A methionine on a helix of a DUF1059 domain-containing protein from Psychromonas lies where both chains of an antibody Fv meet their target. Around it are nonpolar side chains, lysines, an arginine, glutamates and a loop glutamine. Every structure and every change in binding described here is computed, and none is measured.

Target: MKTMTCRQLGGACEQSFQGETLEEIIEQNKLHIVEMMMQQDEQHIEAARKVKVLMEDSEAKRAWFANKQQLFDELPED

Starting Fv: VH: QVQLVQSGAEVKKPGSSVKVSCKASGYTSSFYLHNWVRQAPGQGLEWMGRVLPYYGITDYAEKFKKRVTITADKSTSTAYMELSSLRSEDTAVYYCARTDLGRNIRIYWGQGTLVTVSS VL: EIVLTQSPDFQSVTPKEKVTITCSANSAAENIYWYQQKPDQSPKLWVHGKSNLESGVPSRFSGSGSGTDFTLTINSLEAEDAATYYCHHSGKRPETFGGGTKVEIK

Backbone model:
Amino acid sequence: MKTMTCRQLGGACEQSFQGETLEEIIEQNKLHIVEMMMQQDEQHIEAARKVKVLMEDSEAKRAWFANKQQLFDELPED
Amino acid sequence: QVQLVQSGAEVKKPGSSVKVSCKASGYTSSFYLHNWVRQAPGQGLEWMGRVLPYYGITDYAEKFKKRVTITADKSTSTAYMELSSLRSEDTAVYYCARTDLGRNIRIYWGQGTLVTVSS
Amino acid sequence: EIVLTQSPDFQSVTPKEKVTITCSANSAAENIYWYQQKPDQSPKLWVHGKSNLESGVPSRFSGSGSGTDFTLTINSLEAEDAATYYCHHSGKRPETFGGGTKVEIK
């Protein structure tokens, strides 16, 4: 189990998520981002737009995931 | 302006499956989700599930989880809901509803699709 | 799961009188929507974000509430307001609807 925050995953707050893998943590963050957008939270809407633009570039997308995987790997166990 | 057009009414036998389509036109939002909601005759609205294609999220109500499949085809702007192992209790009007996410929440409903399950 | 309990199930109200519909959640709800549905029609979004009226919704309608308790009010009932009203929670999964409140003209 490792812990990452919404901000560490390109979001806008300190909400935390736990998972055995980066993929598990990312899935929790996706659900959180959807909830925040449905509440019309401006900071999360803007953060989601920035990530979406980044994901449209294949190289930037690969770099983003590699960076987050490295961050996850370097984190201590809970 | 977004419009949702659903496939036509169907009559089905118990034990069969139905697949209802929902075609969107006029779409411009970056983030959206589709809900599927049904309404049995004289009853209230019952949520079945949703899909958010950008995030690859699909959520199902526990009641339907083993029998429903919700999908989307971006190339045709069409969402689908398939319900299997039909019973007479599944007789209802099935609605698709689309929520455009962002600064201004917009919710659009299809016209509904009557599915009648008769023995 | 957030459970929404609407009250009452049914109201028959004299024209020009006030209609009050309540929606109570079993835990804090942040995304409450109200829909109007007339017979043989799809639901229509009526109020969003607790108190924001949709375009074309008459000013005699108002939404209010926070936390677990929400209210839709028709200040002075008109004949075209006869319909079934539903509250809806869509933030957290699963999404849920209230049981509905049918409003008729007495």
């Amino acid at each position: 189990m490792k812990t990452m925050t919404c901000r560490q995953l390109g979001g806008a707050c300190e909400q935390s998520f736990q998972g055995e893998t980066l993929e598990e943590i990312i899935e929790q963050n996706k659900l959180h981002i959807v909830e925040m957008m449905m509440q019309q939270d401006e900071q999360h809407i803007e953060a989601a737009r920035k990530v979406k633009v980044l994901m449209e570039d294949s190289e930037a997308k690969r770099a983003w995931f590699a960076n987050k995987q490295q961050l996850f790997d370097e984190l201590p166990e809970d | 302006q977004v419009q949702l057009v659903q496939s036509g009414a169907e009559v089905k036998k118990p034990g069969s499956s139905v697949k209802v389509s929902c075609k969107a036109s006029g779409y411009t939002s970056s983030f959206y989700l589709h809900n599927w909601v049904r309404q049995a005759p004289g009853q209230g609205l019952e949520w079945m599930g949703r899909v958010l294609p950008y995030y690859g999220i699909t959520d199902y109500a526990e009641k339907f989880k083993k029998r429903v499949t919700i999908t989307a085809d971006k190339s045709t702007s069409t969402a689908y809901m398939e319900l299997s192992s039909l019973r007479s209790e599944d007789t209802a009007v099935y609605y698709c509803a689309r929520t455009d996410l962002g600064r201004n929440i917009r919710i659009y409903w299809g016209q509904g699709t009557l599915v009648t399950v008769s023995s | 799961e957030i459970v929404l309990t609407q009250s009452p199930d049914f109201q028959s109200v004299t024209p020009k009188e006030k209609v009050t519909i309540t929606c109570s959640a079993n835990s804090a709800a942040e995304n409450i929507y109200w829909y109007q549905q007339k017979p043989d029609q799809s639901p229509k979004l009526w109020v969003h974000g607790k108190s924001n009226l949709e375009s074309g919704v008459p000013s005699r309608f108002s939404g209010s509430g926070s936390g677990t308790d929400f209210t839709l009010t028709i200040n002075s009932l008109e004949a075209e307001d006869a319909a079934t009203y539903y509250c809806h929670h869509s933030g957290k999964r699963p999404e849920t609807f209230g049981g509905g409140t049918k409003v008729e003209i007495k």

Numbering is sequential along each chain. Binder residues carry the prefix VH or VL, and residues without one, such as that methionine, M38, are the target's. Each round mutates the template, the best design so far, and is compared with it.

Round 1 combines VH Y55->W and VH I57->E in CDR-H2. The tyrosine packs on K30, V34 and M37, with a backbone hydrogen bond to K30, and the isoleucine lies against K30 and L31. One would expect this variant to bind more weakly than the template. The tryptophan reaches I33 and A48 but gives up M37 and the hydrogen bond. The glutamate forms a salt bridge with K30, yet leaves L31 and approaches the like-charged E27. Either mutation could be responsible.

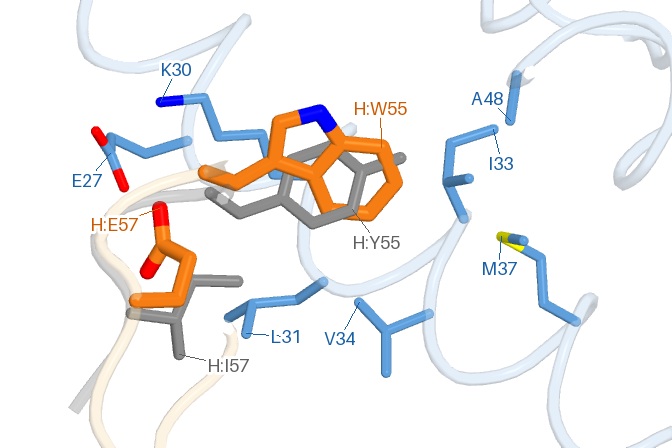
VH Y55->W and VH I57->E near E27, K30, L31 and V34, with old side chains gray, new ones orange and target residues blue. These views use one predicted model apiece and draw its polar contacts as dashes; a bond that most other predictions lack is treated as absent in the text.

Round 2 makes VH N104->S, replacing a CDR-H3 asparagine that only grazes Q40. In the model, the binder appears to roughly match the template. Serine is just as marginal, so there is probably little to gain or lose.

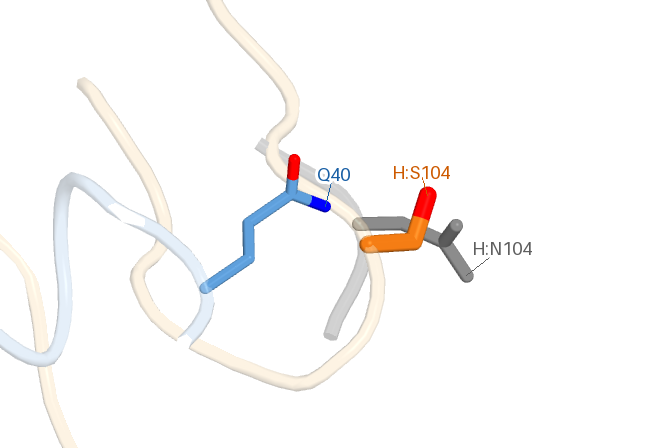
VH N104->S beside Q40.

Round 3 pairs VH I57->V, at the contact with K30 and L31, with VH G102->K, where glycine skims M37, Q40 and I45. After these mutations, the predicted affinity is lower. Valine keeps K30 but not L31, and lysine merely brushes I45. Although VL N31 gains a hydrogen bond to the Q39 backbone, VH L52 leaves V34 and VH R103 loses its backbone hydrogen bond to Q40. Thinner packing or a disturbed CDR-H3 could explain the result.

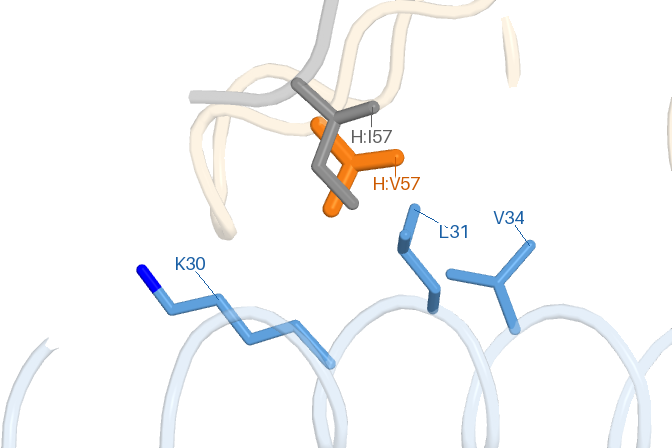
VH I57->V with K30, L31 and V34.

Round 4 tests VH F31->Y, on a CDR-H1 ring that rests against M37, A48, R49 and K52. The variant shows reduced binding in the prediction. Its hydroxyl bonds to the A48 backbone, but the R49 contact is gone. The new bond may not repay the cost of taking a polar group out of water.

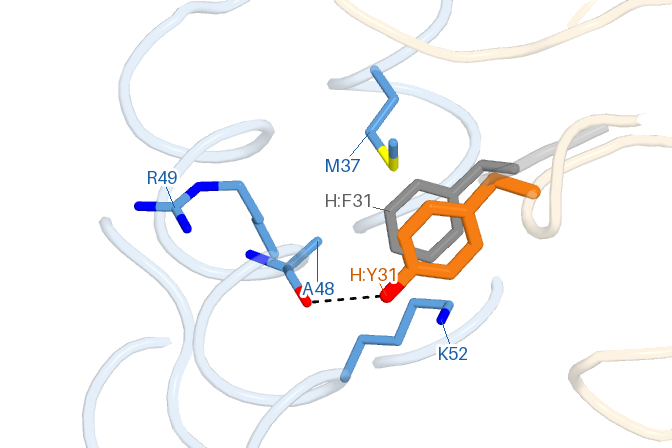
VH F31->Y among M37, A48, R49 and K52.

Round 5 joins VH S30->T, at a serine lying against K52, to VH G102->A, at the glycine near M37, Q40 and I45. With both, the binder is computed to hold the target less firmly. Threonine makes no lasting contact, and alanine only skims R49. The lost K52 contact may matter, as may the backbone freedom of glycine.

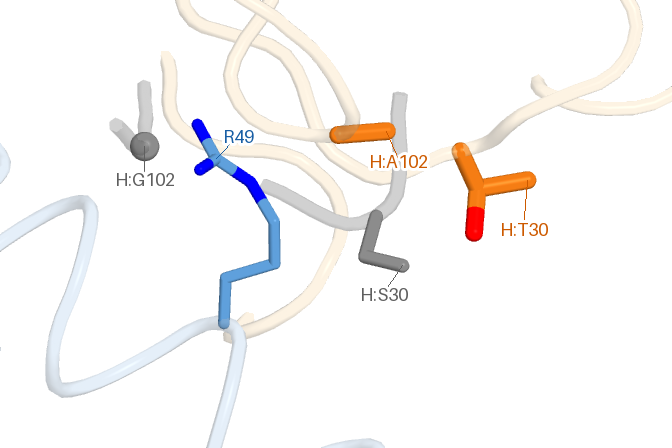
VH G102->A and VH S30->T with R49, the old binder laid onto the new pose.

Round 6 introduces VH L101->E and VL E30->I. The leucine covers M37 and M38, and the glutamate leans on Q39. One would expect this variant to bind far more weakly. The model cannot place it reliably, so its contacts are unknown. Burying a carboxylate against methionines is a plausible cause, though the round does not isolate it.

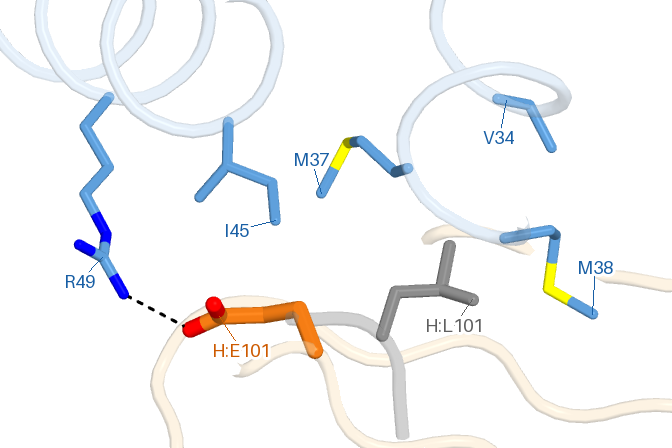
VH L101->E with V34, M37, M38, I45 and R49.

Round 7 makes VL G91->T in CDR-L3, where glycine lightly touches E35 and M38. The modelled binder appears about level with the template. Threonine only brushes E35, and a new contact between VH T99 and M38 brings no evident benefit.

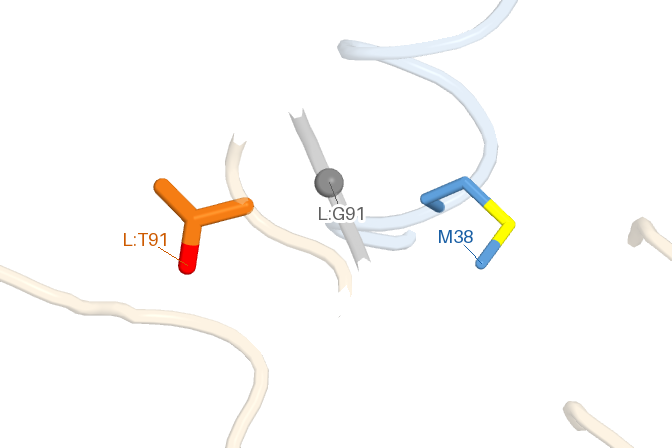
VL G91->T near M38.

Round 8 applies VH I105->E to an isoleucine packed on Q40. After this mutation, the computed affinity is lower. Glutamate finds no stable partner, and VH R103 again loses its bond to Q40. The isoleucine probably helps seat CDR-H3 against the target's loop, whereas a charged group prefers solvent.

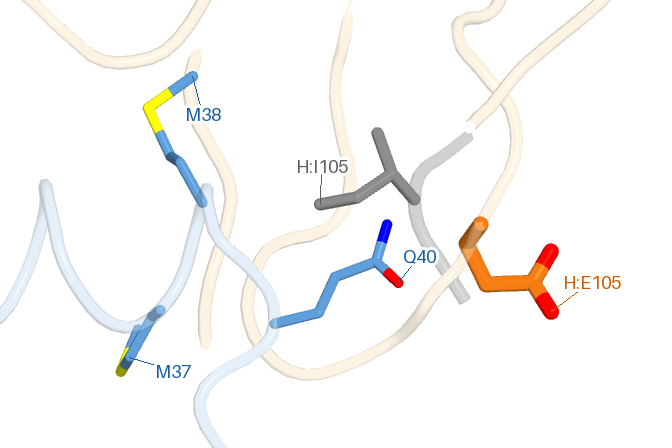
VH I105->E with M37, M38 and Q40.

Round 9 returns to the asparagine at the edge of Q40 with VH N104->Y. The variant shows essentially unchanged predicted binding. Even the large ring hardly meets Q40, which suggests that this position faces mostly away from the target.

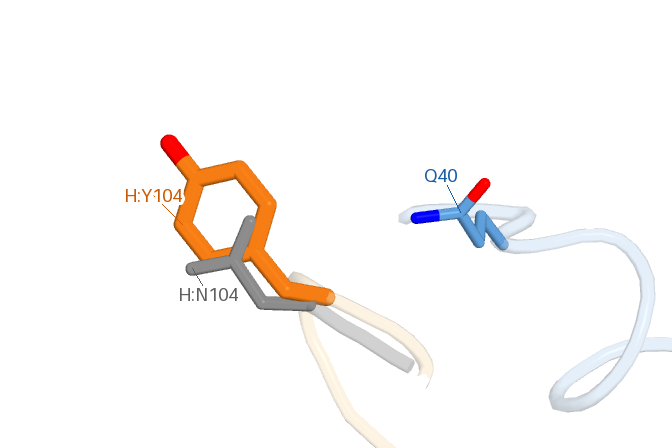
VH N104->Y beside Q40.

Round 10 couples VH S30->K, at the K52 contact, with VH L101->I, over M37 and M38. With these, the binder is expected to grip the target less firmly. Both positions keep their partners, so the contacts do not explain the decline. Lysine might be repelled by K52, or the branching of isoleucine might fit the methionines less well.

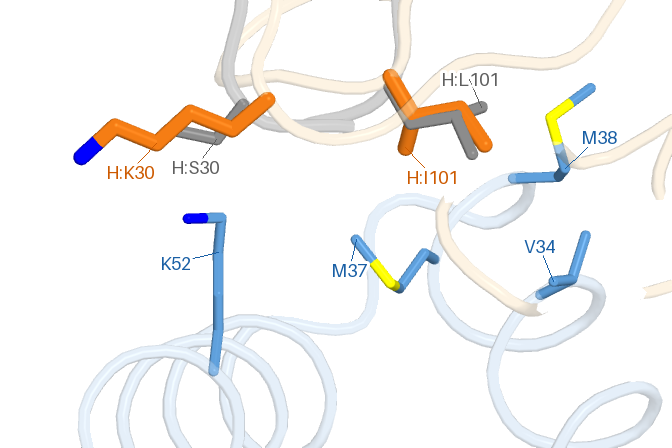
VH L101->I and VH S30->K with V34, M37, M38 and K52.

Round 11 tries VH L33->F and VL E30->T, whose original side chains pack on M38 and Q39, respectively. One would expect this variant to bind about as tightly as the template. Phenylalanine stays on M38, which VH I105 now also reaches, while threonine nearly lets go of Q39. Both seem tolerated, unless their effects cancel.

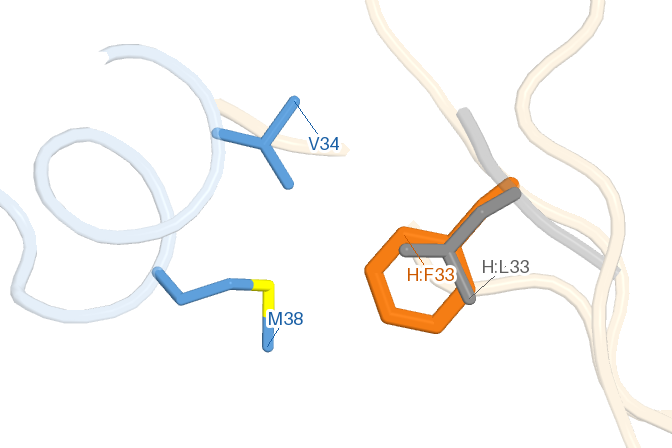
VH L33->F with V34 and M38.

Round 12 makes VH R103->K, at the arginine that forms a salt bridge with E42 and a backbone hydrogen bond to Q40. In the prediction, the binder appears comparable to the template. Lysine preserves both interactions and packs on E42, so either positive side chain seems to serve.

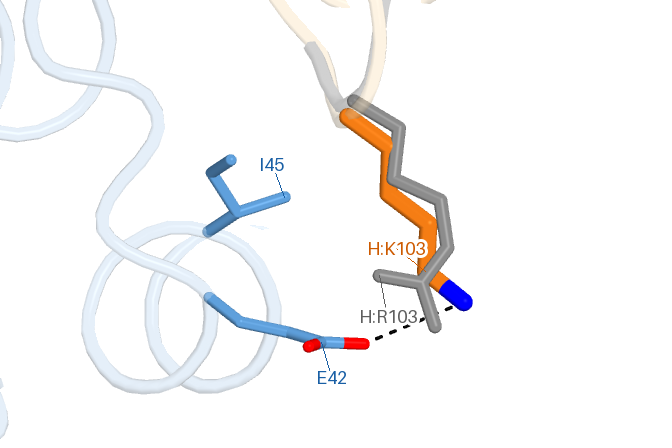
VH R103->K with E42 and I45.

Round 13 places VL S90->L in CDR-L3, where serine makes only glancing contact with M38. After this mutation, the predicted affinity is higher, and the variant becomes the template. The contacts offer no explanation, since leucine has no consistent partner in this model and VL E30 slips from Q39. A larger nonpolar side chain may firm up the binder near M38.

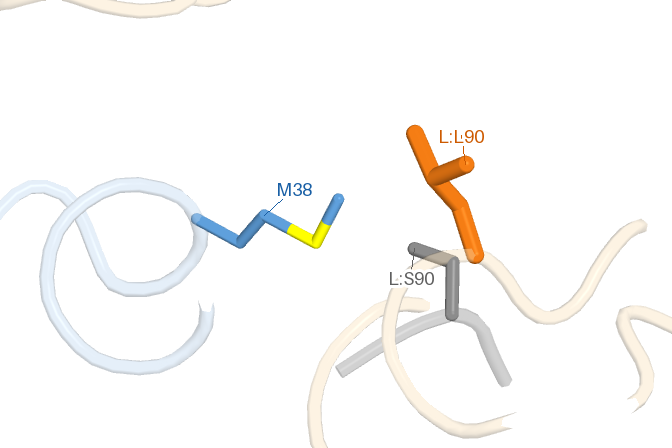
VL S90->L near M38.

Round 14 combines VL E30->I, at a glutamate now scarcely touching Q39, with VL P94->R, at a proline that has no regular target contact. The variant shows improved binding in the model, and both mutations enter the template. Neither new side chain engages the target, but VL K92 now packs on E35 and forms a salt bridge with it. The benefit is probably indirect, perhaps through resettled VL loops. The presence of VL E30->I here also points toward VH L101->E as the main liability in round 6.

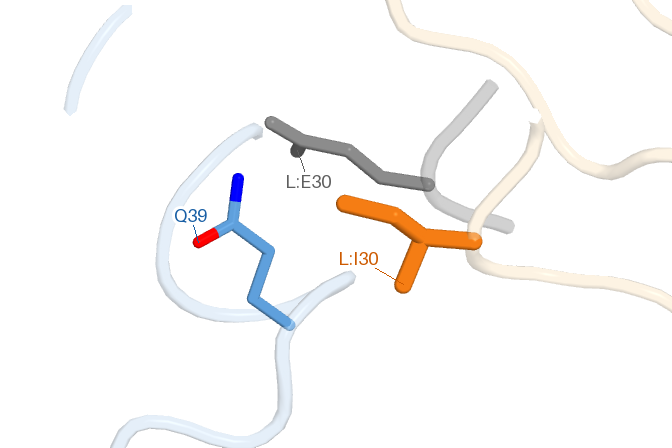
VL E30->I near Q39.

Round 15 makes VL R94->A, removing the new arginine, which stands clear of the target. With alanine, the binder is predicted to hold the target about as firmly, and the template keeps arginine. Alanine also makes no contact. The previous gain thus seems not to need this positive charge, and could stem from VL I30, the removal of proline, or both.

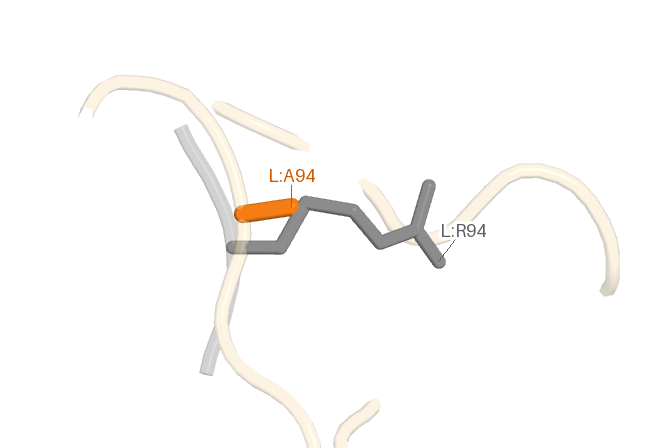
VL R94->A, with no target residue close enough to be drawn.

Round 16 pairs VH F31->W, at the ring against M37, A48, R49 and K52, with VH Y54->G, at a tyrosine resting on K52. One would expect this variant to bind far more weakly. The pose shifts, taking tryptophan from R49 and K52 toward K30, I33 and V34, while glycine only grazes E27. Despite some new packing elsewhere, VH S30 leaves K52, VH Y55 leaves V34 and VH R103 loses its bond to Q40. Enlarging one ring while deleting another probably unseats the binder.

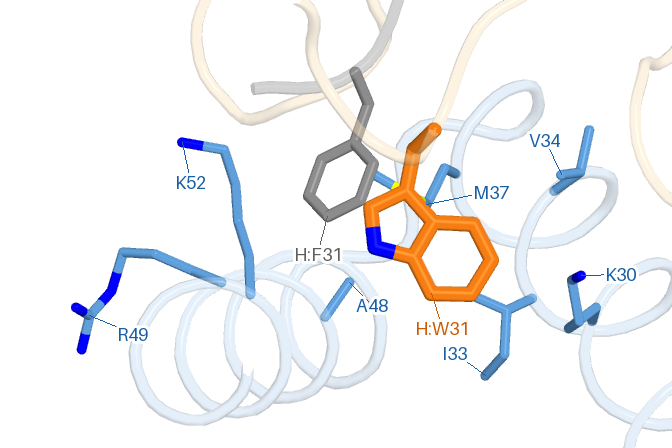
VH F31->W with K30, I33, V34, M37, A48, R49 and K52.

Round 17 introduces VH N104->R and VH I105->Y, where asparagine brushes Q40 and isoleucine packs on it. The modelled binder appears to underperform the template. Arginine makes no sustained contact, and tyrosine stays on Q40, but the bond from VH R103 to Q40 disappears. Since VH position 104 accepted serine and tyrosine, the bulkier residue at VH position 105 is the likelier cause, though this is not established.

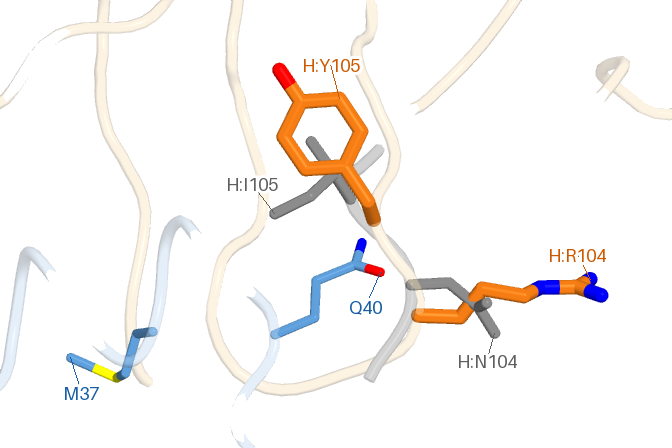
VH I105->Y and VH N104->R with M37 and Q40.

Round 18 applies VH S30->W to the small serine against K52. After this mutation, the computed affinity is higher, and the variant becomes the template. Tryptophan spreads across A48, R49 and K52, while VH F31 gives up those residues, keeps M37 and gains V34. The broad indole likely suits the alanine and the long hydrocarbon stems of arginine and lysine, letting the neighboring rings cover more of the site together.

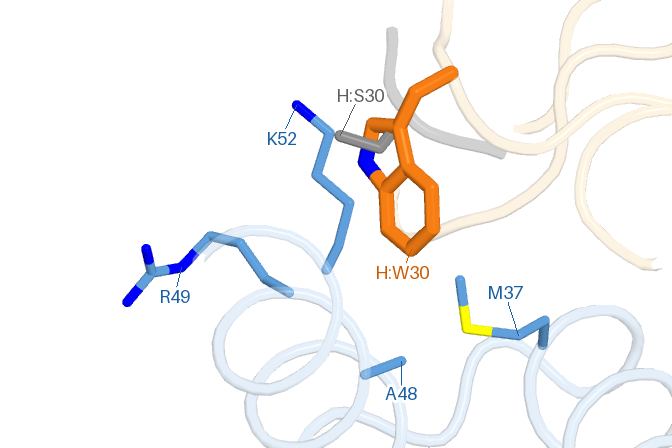
VH S30->W with M37, A48, R49 and K52.

The best design overall carries VH S30->W, VL E30->I, VL S90->L and VL P94->R. It is predicted to bind far better than the starting Fv, with a confidently modelled interface in which VL L90 now packs on M38 and VL R93 on L31.

Final Fv: VH: QVQLVQSGAEVKKPGSSVKVSCKASGYTSWFYLHNWVRQAPGQGLEWMGRVLPYYGITDYAEKFKKRVTITADKSTSTAYMELSSLRSEDTAVYYCARTDLGRNIRIYWGQGTLVTVSS VL: EIVLTQSPDFQSVTPKEKVTITCSANSAAINIYWYQQKPDQSPKLWVHGKSNLESGVPSRFSGSGSGTDFTLTINSLEAEDAATYYCHHLGKRRETFGGGTKVEIK

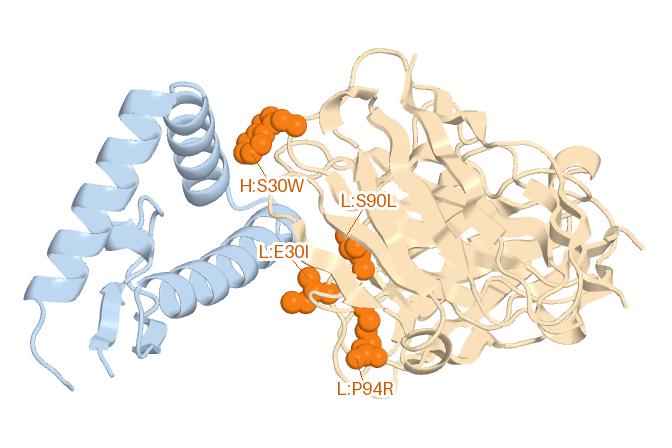
The final complex, with the target pale blue, the binder pale orange and side chains that differ from the start as orange spheres.

The predictions favor aromatic and aliphatic coverage of this target's helices. VH W30 lies over A48, R49 and K52, with VH Y54 also on K52, and VH F31 covers V34 and M37. VH L52, VH Y55 and VH I57 serve the stretch from K30 to V34, while VH L101, VH I105 and VL L90 gather around M38. Positive charge suits the glutamates, with arginine or lysine at VH position 103 for E42 and VL K92 for E35. The backbone hydrogen bond to Q40 looks worth preserving, as every variant seen to lose it has weaker predicted binding.

The predictions disfavor tyrosine at VH position 31 and glutamate at VH position 105. Paired mutations argue, less directly, against acidic residues at VH positions 57 and 101, replacing VH G102, and enlarging VH F31 while removing the ring of VH Y54. VH position 104 and VL position 91 accept the substitutions tried singly but offer no predicted gain.